# Binding a mixed greasy and charged face of translation initiation factor 1A

The target is translation initiation factor 1A, a protein that helps start protein synthesis. The site poses a chemical problem: nonpolar side chains lie close to acids and bases, so a binder must cover greasy surface without leaving charges badly matched. The binder is a small helical protein. All structures and binding effects described here come from computation, not from experiment.

Target sequence: MSSKKELEKEEQKKQEEIRRAKLPRKENLELFGVVLQLFGGDQIKVSCEDGIERMCRIPGKIKKRVWIRERDIVIVRLWDFQPIKADIIWRYTGVQAEHLKKKGFLNKLPL

Starting binder sequence: GEEEEEDDYRFMERLLRRYLRFRREVEENPGRRSEGEQRELRRRLREFERYLERYPPEYRELMREVLRRLEEEERRQ

Structure prediction before any mutation:
């Protein structure tokens, strides 16, 4: 009885998390990416869905709220006049990343 | 499908609008910059152009189409 109720709560929590998964806004030059390597100084190499690897940074206003690891799925936003660079603006949870993968959103990434 | 193609188009259109605006700013503002500043801007413009050349073949065809349309749009203004 309590085990079944706990499983239902876990499933409900997963569904809520999936509903909150945001998508890149292409009109803002946002792309999916997968983290390849972490360097010092908040420099992170990301393989982006447009086929280009970029050195990215975490903007200061979200740096305290985001813990990024290799193979995390992220959203990057390209810099205005230096699009070989980008900012990481979002990090997906594992549950969100699996959902996006099942839906085919991550097909262009080297996973 | 059609949604993925529309997203690619929207992304490329936005990217190329930024490129064309940047190119125009670099080319149109001769009296307001030092020679050093102009040289740096032209370097960044070349970097942007090299970056665009890195896109895979399917994106390069889309870029040509979008660029042609945006340049035609500018001429009508």
């Amino acid at each position: 009885m309590s085990s079944k109720k706990e499983l239902e709560k876990e499933e409900q929590k997963k569904q809520e998390e999936i509903r909150r998964a945001k998508l890149p806004r292409k009109e803002n030059l946002e792309l999916f990416g997968v983290v390849l390597q972490l360097f010092g100084g908040d420099q992170i190499k990301v393989s982006c869905e447009d086929g280009i690897e970029r050195m990215c940074r975490i903007p200061g206003k979200i740096k305290k709220r985001v813990w990024i690891r290799e193979r995390d799925i992220v959203i990057v936003r390209l810099w205005d006049f230096q699009p070989i660079k980008a900012d990481i603006i979002w990090r997906y949870t594992g549950v969100q990343a699996e959902h996006l993968k099942k839906k085919g959103f991550l097909n262009k990434l080297p996973l | 499908g059609e949604e993925e193609e529309e997203d690619d188009y929207r992304f490329m259109e936005r990217l190329l609008r930024r490129y064309l605006r940047f190119r125009r700013e670099v080319e149109e503002n001769p009296g307001r910059r030092s020679e050093g500043e102009q040289r740096e801007l032209r370097r960044r413009l070349r970097e942007f152009e090299r970056y665009l050349e890195r896109y895979p073949p399917e994106y390069r065809e889309l870029m040509r189409e979008v660029l042609r349309r945006l340049e035609e749009e500018e001429r009508r203004q």

On the target, strands supply Leu31, Ile52, Arg54, Arg77 and Leu78, while loops supply Lys26, Glu27, Leu29, Asp50, Asp80, Phe81, Gln82, Pro83, Ile84 and Lys108. In the starting model, binder helix 1 covers the leucines and reaches charged residues at either end. Helix 2 covers Phe81, Pro83 and Ile52.

## The aromatic contacts of helices 1 and 2

The first variant puts glutamine in place of Phe11, isoleucine in place of Phe22 and glutamine in place of Tyr55. Phe11 lies against the target's Lys26, Leu29, Leu31 and Leu78; Phe22 covers target Phe81; Tyr55 hydrogen-bonds to target Asp50 and touches Ile52. Together the changes are predicted to be strongly deleterious, and the starting design stays the best so far. The model offers no reliable placement for the new side chains. Polar glutamine is probably a poor match for the leucines around position 11, but the three effects cannot be separated.

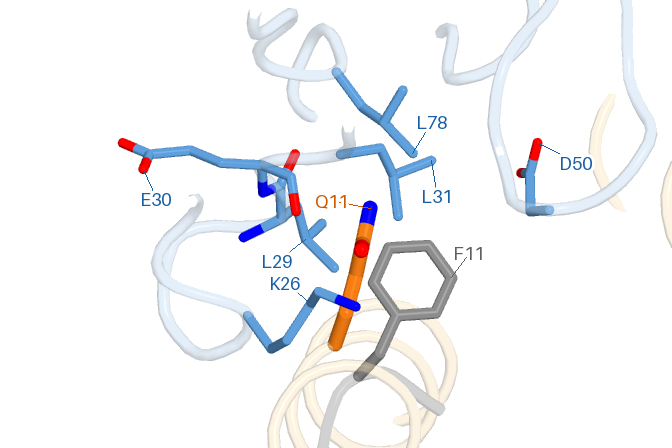
Glutamine (orange) in place of Phe11 (gray), laid onto the earlier design's pose, with target residues including Lys26, Leu29, Leu31 and Leu78 in blue. Each close-up shows one of several predicted models, with close polar atoms joined by dashes; the text counts only contacts that most of the models share.

The next variant has proline in place of Glu4, proline in place of Phe22 and leucine in place of Phe48. Glu4 forms a salt bridge with target Lys108, and Phe48 sits against target Phe81 and Pro83. Predicted affinity decreases sharply, so the best design so far is kept. Again no trustworthy interface emerges. Proline fits poorly within a helix, which may be part of the trouble at position 22.

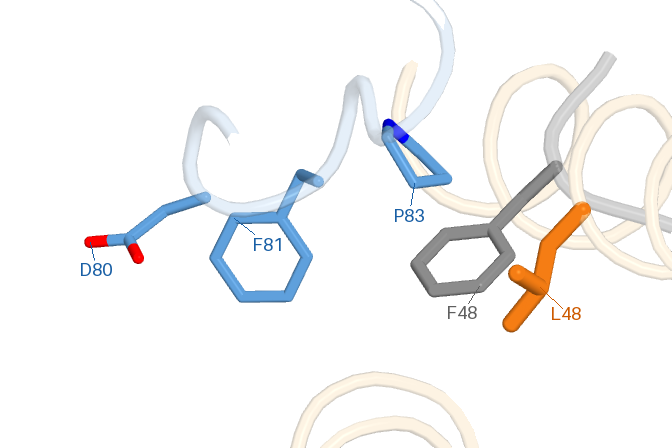
Leucine in place of Phe48, with target residues Asp80, Phe81 and Pro83.

Another variant pairs phenylalanine in place of Glu4 with lysine in place of Tyr51. Tyr51, on helix 2, touches the target's Ile52, Arg54, Pro83 and Ile84 and hydrogen-bonds to Arg54. The pair is predicted to impair binding severely, and neither change is kept. The new contacts cannot be read with confidence. One likely cost is electrostatic: position 4 loses its negative charge near Lys108, while position 51 gains a positive one near Arg54.

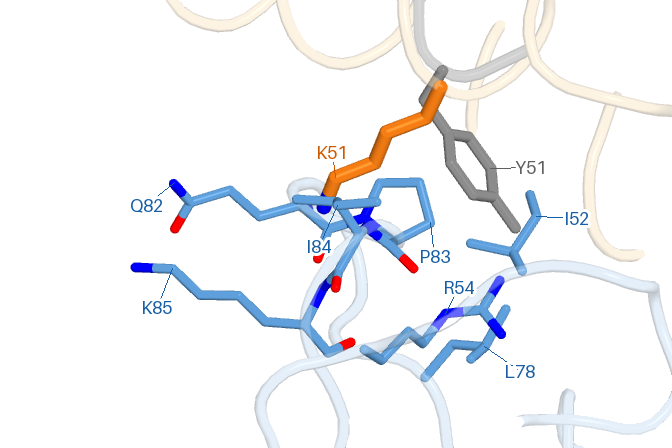
Lysine in place of Tyr51, laid onto the earlier design's pose, with target residues including Ile52, Arg54, Pro83 and Ile84.

## Asp80 and the neighboring loop

Here a single change places lysine in place of Arg18. The arginine, on helix 1, rests on target Leu29 and forms a salt bridge with target Asp80. The change is predicted to be neutral, and the best design so far keeps its arginine. Lysine makes the same contacts, presumably because it carries the same positive charge.

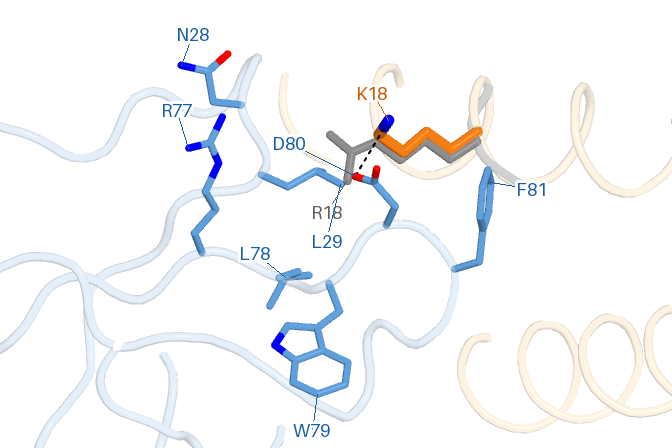
Lysine in place of Arg18, with target residues including Leu29 and Asp80.

Three changes come next: arginine in place of Leu20, asparagine in place of Arg44 and glutamate in place of Arg64. Leu20 and Arg64 have no steady contact with the target, and Arg44 only grazes target Gln82. This variant is predicted to improve binding and becomes the best design so far. Asn44 now rests on Gln82, while Tyr51 no longer packs against target Arg54. Arg20 and Glu64 still have no steady target contact. These modest shifts do not explain the gain, nor do they show which change produces it.

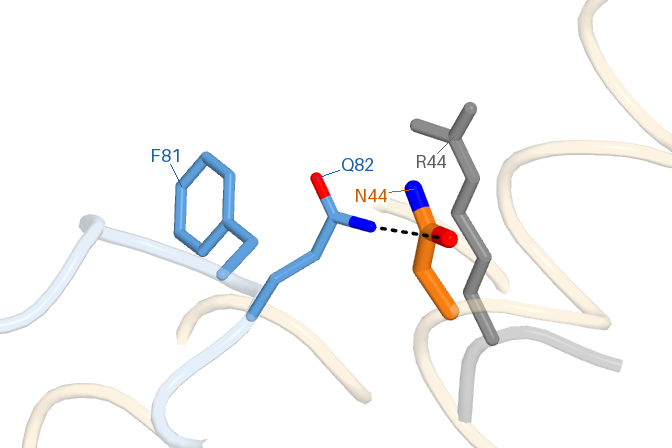
Asparagine in place of Arg44, with target residues Phe81 and Gln82.

From that design, a variant has tyrosine in place of Asp7 and leucine in place of Arg18. Asp7 touches target Lys26; Arg18 covers target Leu29 and Phe81 and holds its salt bridge with Asp80. The modelled interaction gets much weaker, and both changes are dropped. Tyr7 finds no steady partner, and Leu18 keeps only Phe81. Asn44 also leaves Gln82, although Tyr51 regains Arg54. Losing the positive charge opposite Asp80 is a plausible cost, since lysine preserved it without penalty, but the change at position 7 may contribute too.

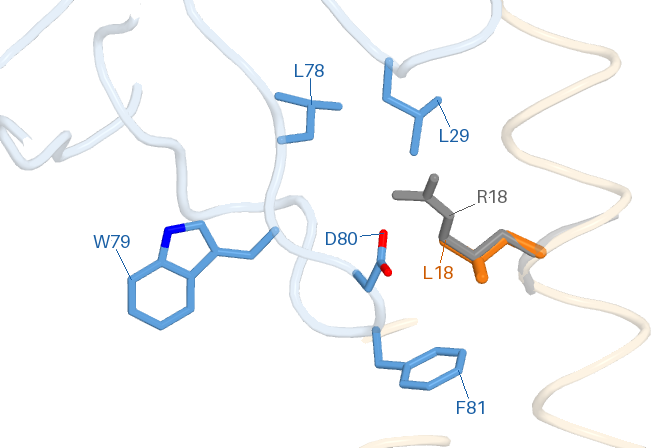
Leucine in place of Arg18, with target residues including Leu29, Asp80 and Phe81.

## The Ile52, Pro83 and Ile84 patch

Methionine in place of Arg54 is the only change in this variant. In the current model, the helix 2 arginine has no steady target contact. The substitution is predicted to be deleterious, so Arg54 stays. This happens even though Met54 now packs against target Ile52 and Ile84. Binder Tyr59 loses its hydrogen bond to target Lys108, but the contacts alone do not settle why the prediction falls.

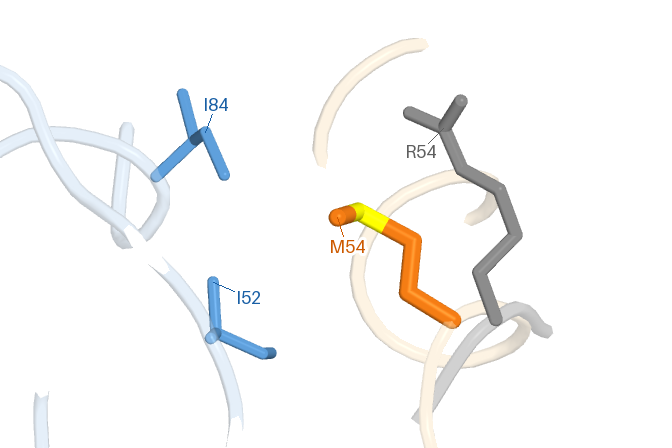
Methionine in place of Arg54, with target residues Ile52 and Ile84.

Valine in place of Tyr51 is also tried alone. The tyrosine hydrogen-bonds to the target's Asp50 and Arg54 and packs on Ile52 and Pro83. Predicted affinity increases, and this variant becomes the best design so far. Val51 gives up the hydrogen bonds and sits against Pro83 and Ile84, while binder Glu47 gains a hydrogen bond to target Gln82. A compact nonpolar side chain seems to suit this greasy patch better than the larger, partly polar tyrosine.

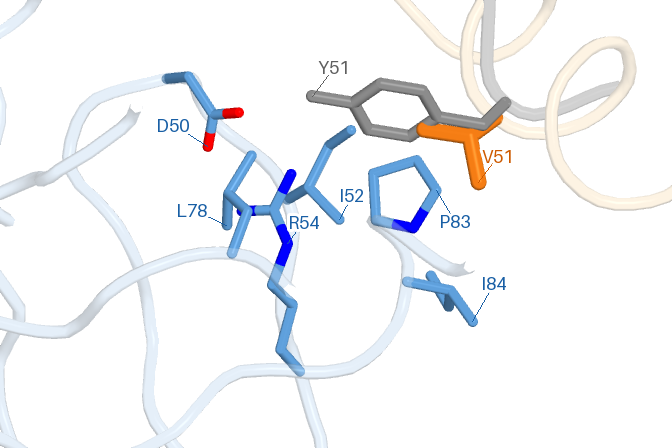
Valine in place of Tyr51, with target residues including Asp50, Ile52, Arg54, Pro83 and Ile84.

With Val51 in place, a variant combines glycine in place of Asp7, isoleucine in place of Leu15 and threonine in place of Phe48. Asp7 lies on target Lys26, Leu15 fills the space by target Leu29 and Pro83, and Phe48 covers target Phe81 and Pro83. The combination is predicted to weaken binding greatly, and none of it is carried forward. Contacts at 7 and 15 become faint. Thr48 touches Pro83 and hydrogen-bonds to the backbone of Phe81; Asp8 gains a salt bridge with Lys26, but Glu47 loses Gln82. The small, polar threonine probably covers less nonpolar surface than phenylalanine, though its share of the loss is unknown.

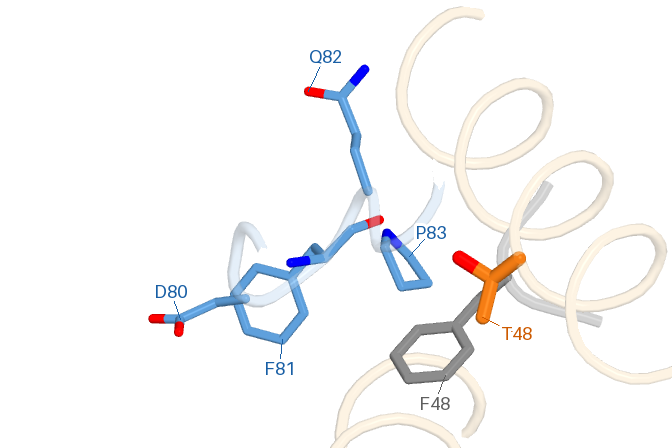
Threonine in place of Phe48, with target residues Asp80, Phe81, Gln82 and Pro83.

The following variant joins glycine in place of Arg14 to leucine in place of Val51. Arg14, on helix 1, packs on target Glu27 and Leu29 and hydrogen-bonds to the backbone of Glu27; Val51 touches target Pro83 and Ile84. The pair is predicted to be beneficial and becomes the best design so far. Leu51 keeps both contacts and adds Ile52, while Gly14 barely meets its old partners. Arg18 now hydrogen-bonds to the backbone of Glu27, although it also lies near the like-charged Arg77, and Asn44 hydrogen-bonds to Gln82. Leucine's larger nonpolar surface may help, but the gain cannot be assigned to either change.

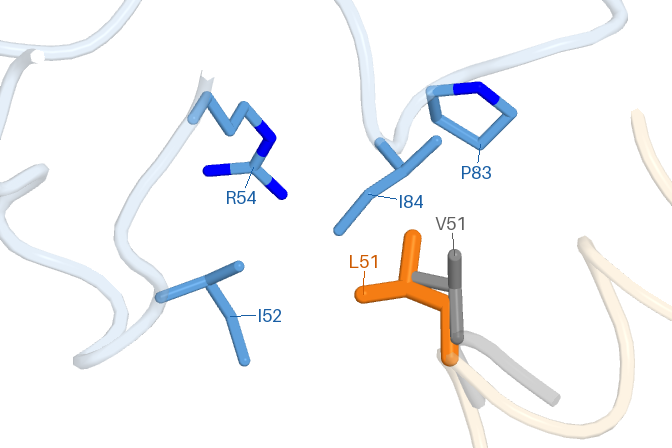
Leucine in place of Val51, with target residues Ile52, Arg54, Pro83 and Ile84.

## Lys26, the leucines and Lys108 along helix 1

Alanine in place of Arg10 is tested by itself. The arginine makes only faint contact with target Lys26 and Glu27. The effect is predicted to be negligible, and the best design so far is unchanged. Alanine's contacts are just as faint, which suggests that this arginine contributes little.

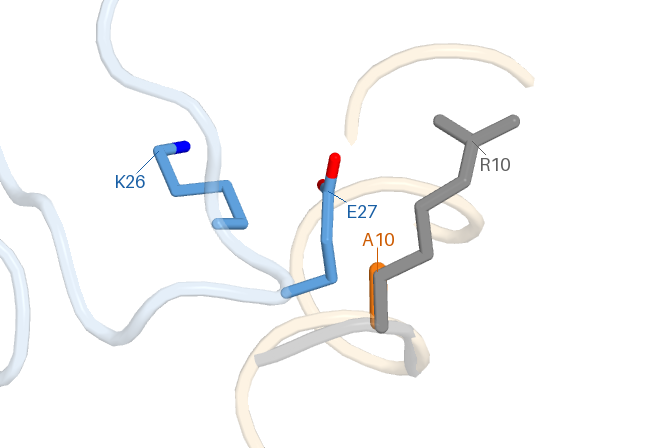
Alanine in place of Arg10, with target residues Lys26 and Glu27.

Next, leucine stands in place of Phe11 and in place of Gly14, and isoleucine in place of Leu51. Phe11 touches the target's Leu29, Leu31, Asp50 and Leu78; Gly14 makes slight contact with Glu27 and Leu29; Leu51 packs on Ile52, Pro83 and Ile84. Binding is predicted to be far weaker, so all three changes are discarded. Leu11 retains only Leu31 and Ile51 only Ile84, while Leu14 gains firmer contact with Glu27 and Leu29. Arg18 loses the Glu27 backbone and Glu47 loses Gln82. Leucine is smaller than phenylalanine, a likely reason for the thinner coverage at position 11, but the blame remains shared.

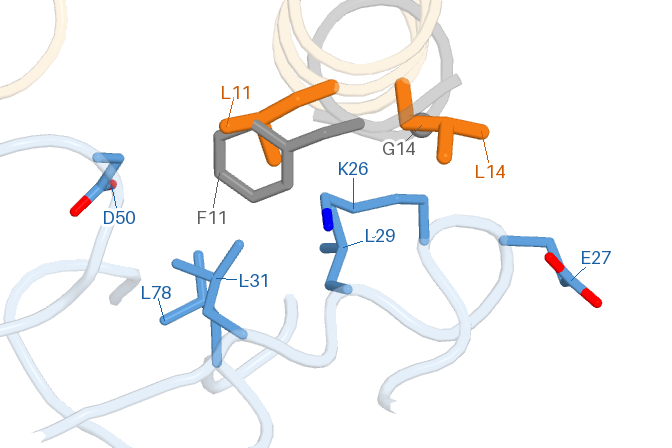
Leucine in place of Phe11 and of Gly14, with target residues including Glu27, Leu29, Leu31, Asp50 and Leu78.

Glutamate in place of Asp8 is the next single change. The aspartate forms a salt bridge with target Lys108. Predicted affinity stays about level, and Asp8 is retained. Glutamate forms the same salt bridge, as expected from its matching negative charge.

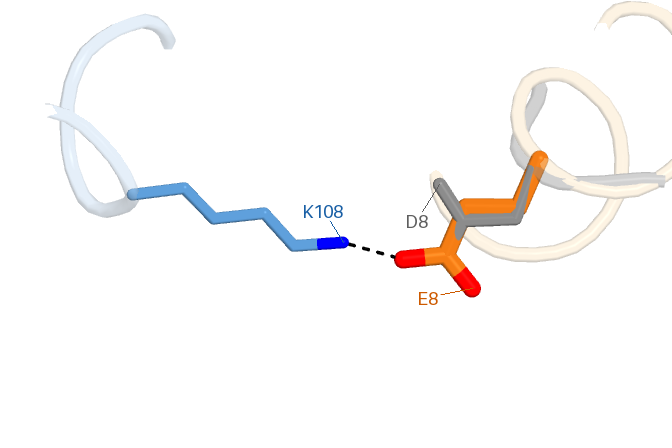
Glutamate in place of Asp8, with target residue Lys108.

## Phe81, Ile52 and the Lys108 edge

Now leucine replaces Phe22, methionine replaces Arg54 and arginine replaces Tyr59. Phe22 lies on target Phe81, Arg54 now rests on target Ile52, and Tyr59 hydrogen-bonds to target Lys108. Together they are predicted to be neutral, so the best design so far is kept. Leu22 and Met54 preserve their predecessors' contacts, whereas Arg59 puts a positive charge near Lys108. Any cost of that repulsion is either small or offset within the combination.

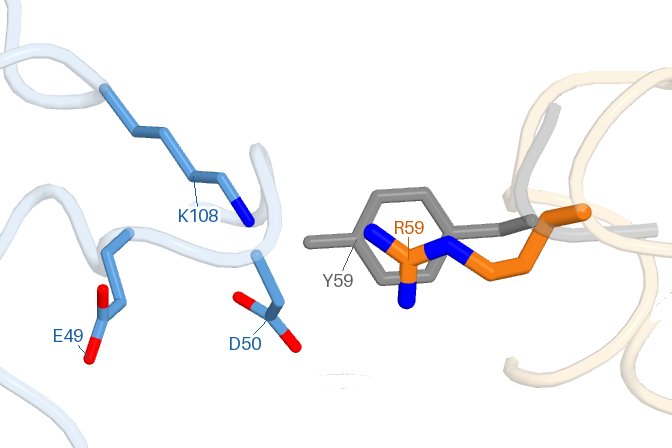
Arginine in place of Tyr59, with target residues Glu49, Asp50 and Lys108.

A different combination uses lysine in place of Arg10, glycine in place of Leu15 and glutamate in place of Tyr59. Arg10 only skims target Lys26 and Glu27; Leu15 packs on target Leu29 and Pro83; Tyr59 has its hydrogen bond to Lys108. The set is predicted to be severely deleterious and is rejected. Lys10 is as marginal as before, Gly15 barely reaches Leu29, and Glu59 finds no steady partner. Glu4 packs less well on Lys108, and Glu47 loses Gln82 and Ile84. Glycine has no side chain to fill the greasy space at 15, a probable contributor.

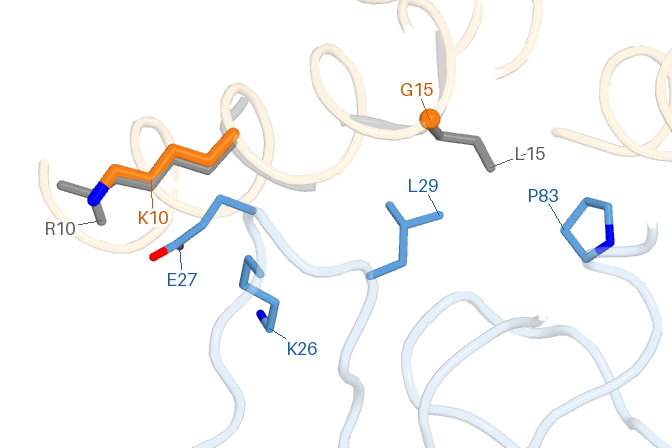
Glycine in place of Leu15 and lysine in place of Arg10, with target residues Lys26, Glu27, Leu29 and Pro83.

The last variant keeps Tyr59 and has leucine in place of Phe22 and methionine in place of Arg54. The original residues cover target Phe81 and Ile52, respectively. The prediction barely moves, and neither change is adopted. Both replacements keep those contacts, and binder Leu41 newly touches Phe81. Meanwhile, Leu51 leaves Ile84 and Tyr59 loses Lys108. Nonpolar coverage is largely maintained, which may explain the balance.

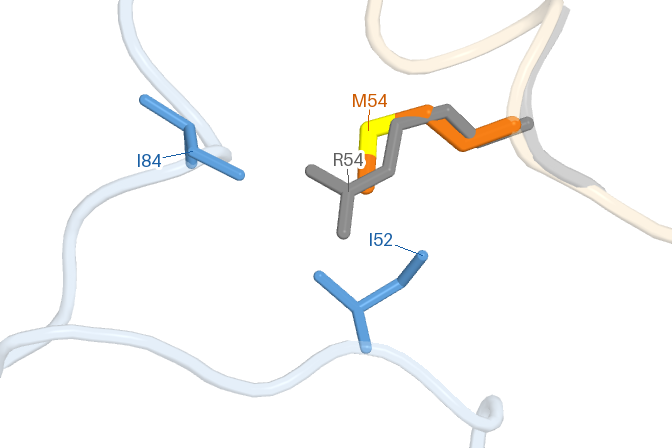
Methionine in place of Arg54, with target residues Ile52 and Ile84.

The best design overall is therefore the variant that introduced Gly14 and Leu51, which also carries Arg20, Asn44 and Glu64. It is predicted to bind far more strongly than the starting design, though whether it binds in reality is unknown.

Final binder sequence: GEEEEEDDYRFMEGLLRRYRRFRREVEENPGRRSEGEQRELRRNLREFERLLERYPPEYRELMEEVLRRLEEEERRQ

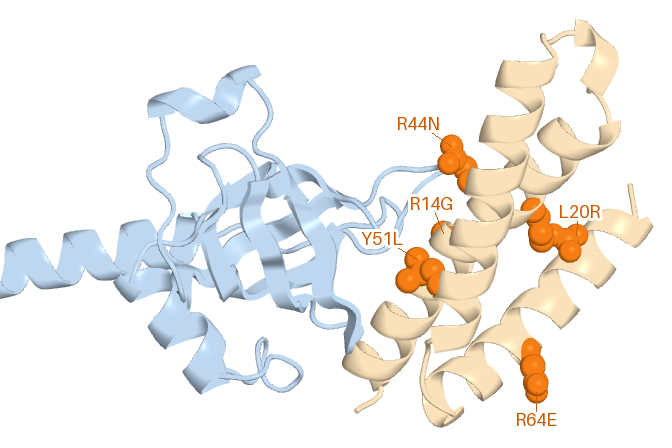
The whole final complex, with the target in pale blue, the binder in pale orange and side chains that differ from the start as orange spheres.

## What this target wants from a binder

The predictions favor a nonpolar core bordered by matched charges. On the binder, Phe11 and Leu15 cover the target's leucines, and Phe48 covers Phe81 and Pro83. Every replacement tried at these three positions belongs to a losing combination, so keeping them is prudent, though no single change proves their worth. Position 22 also needs nonpolar cover for Phe81, but leucine appears acceptable there.

Position 51 favors a nonpolar aliphatic side chain facing Ile52, Pro83 and Ile84. Valine alone improves on tyrosine, and leucine does better still alongside Gly14. Lysine and isoleucine appear only in losing combinations.

At the edges, charge matters. Position 18 favors a positive side chain for Asp80, with arginine and lysine equivalent; position 8 favors a negative one for Lys108, with aspartate and glutamate equivalent. Glu4 and Asp7 also face lysines and are best left acidic, though the evidence there is mixed with other changes. Asn44 accompanies a gain and meets Gln82, but its own effect is not isolated.

Other positions call for caution. Arg10 looks dispensable, since alanine is neutral. Methionine at 54 is harmful alone in one design yet tolerated in combinations in a later one, so its value depends on context. What to avoid is polar or undersized side chains over the greasy center, and lost or reversed charges beside Asp80 and Lys108. More contacts alone do not guarantee a better prediction.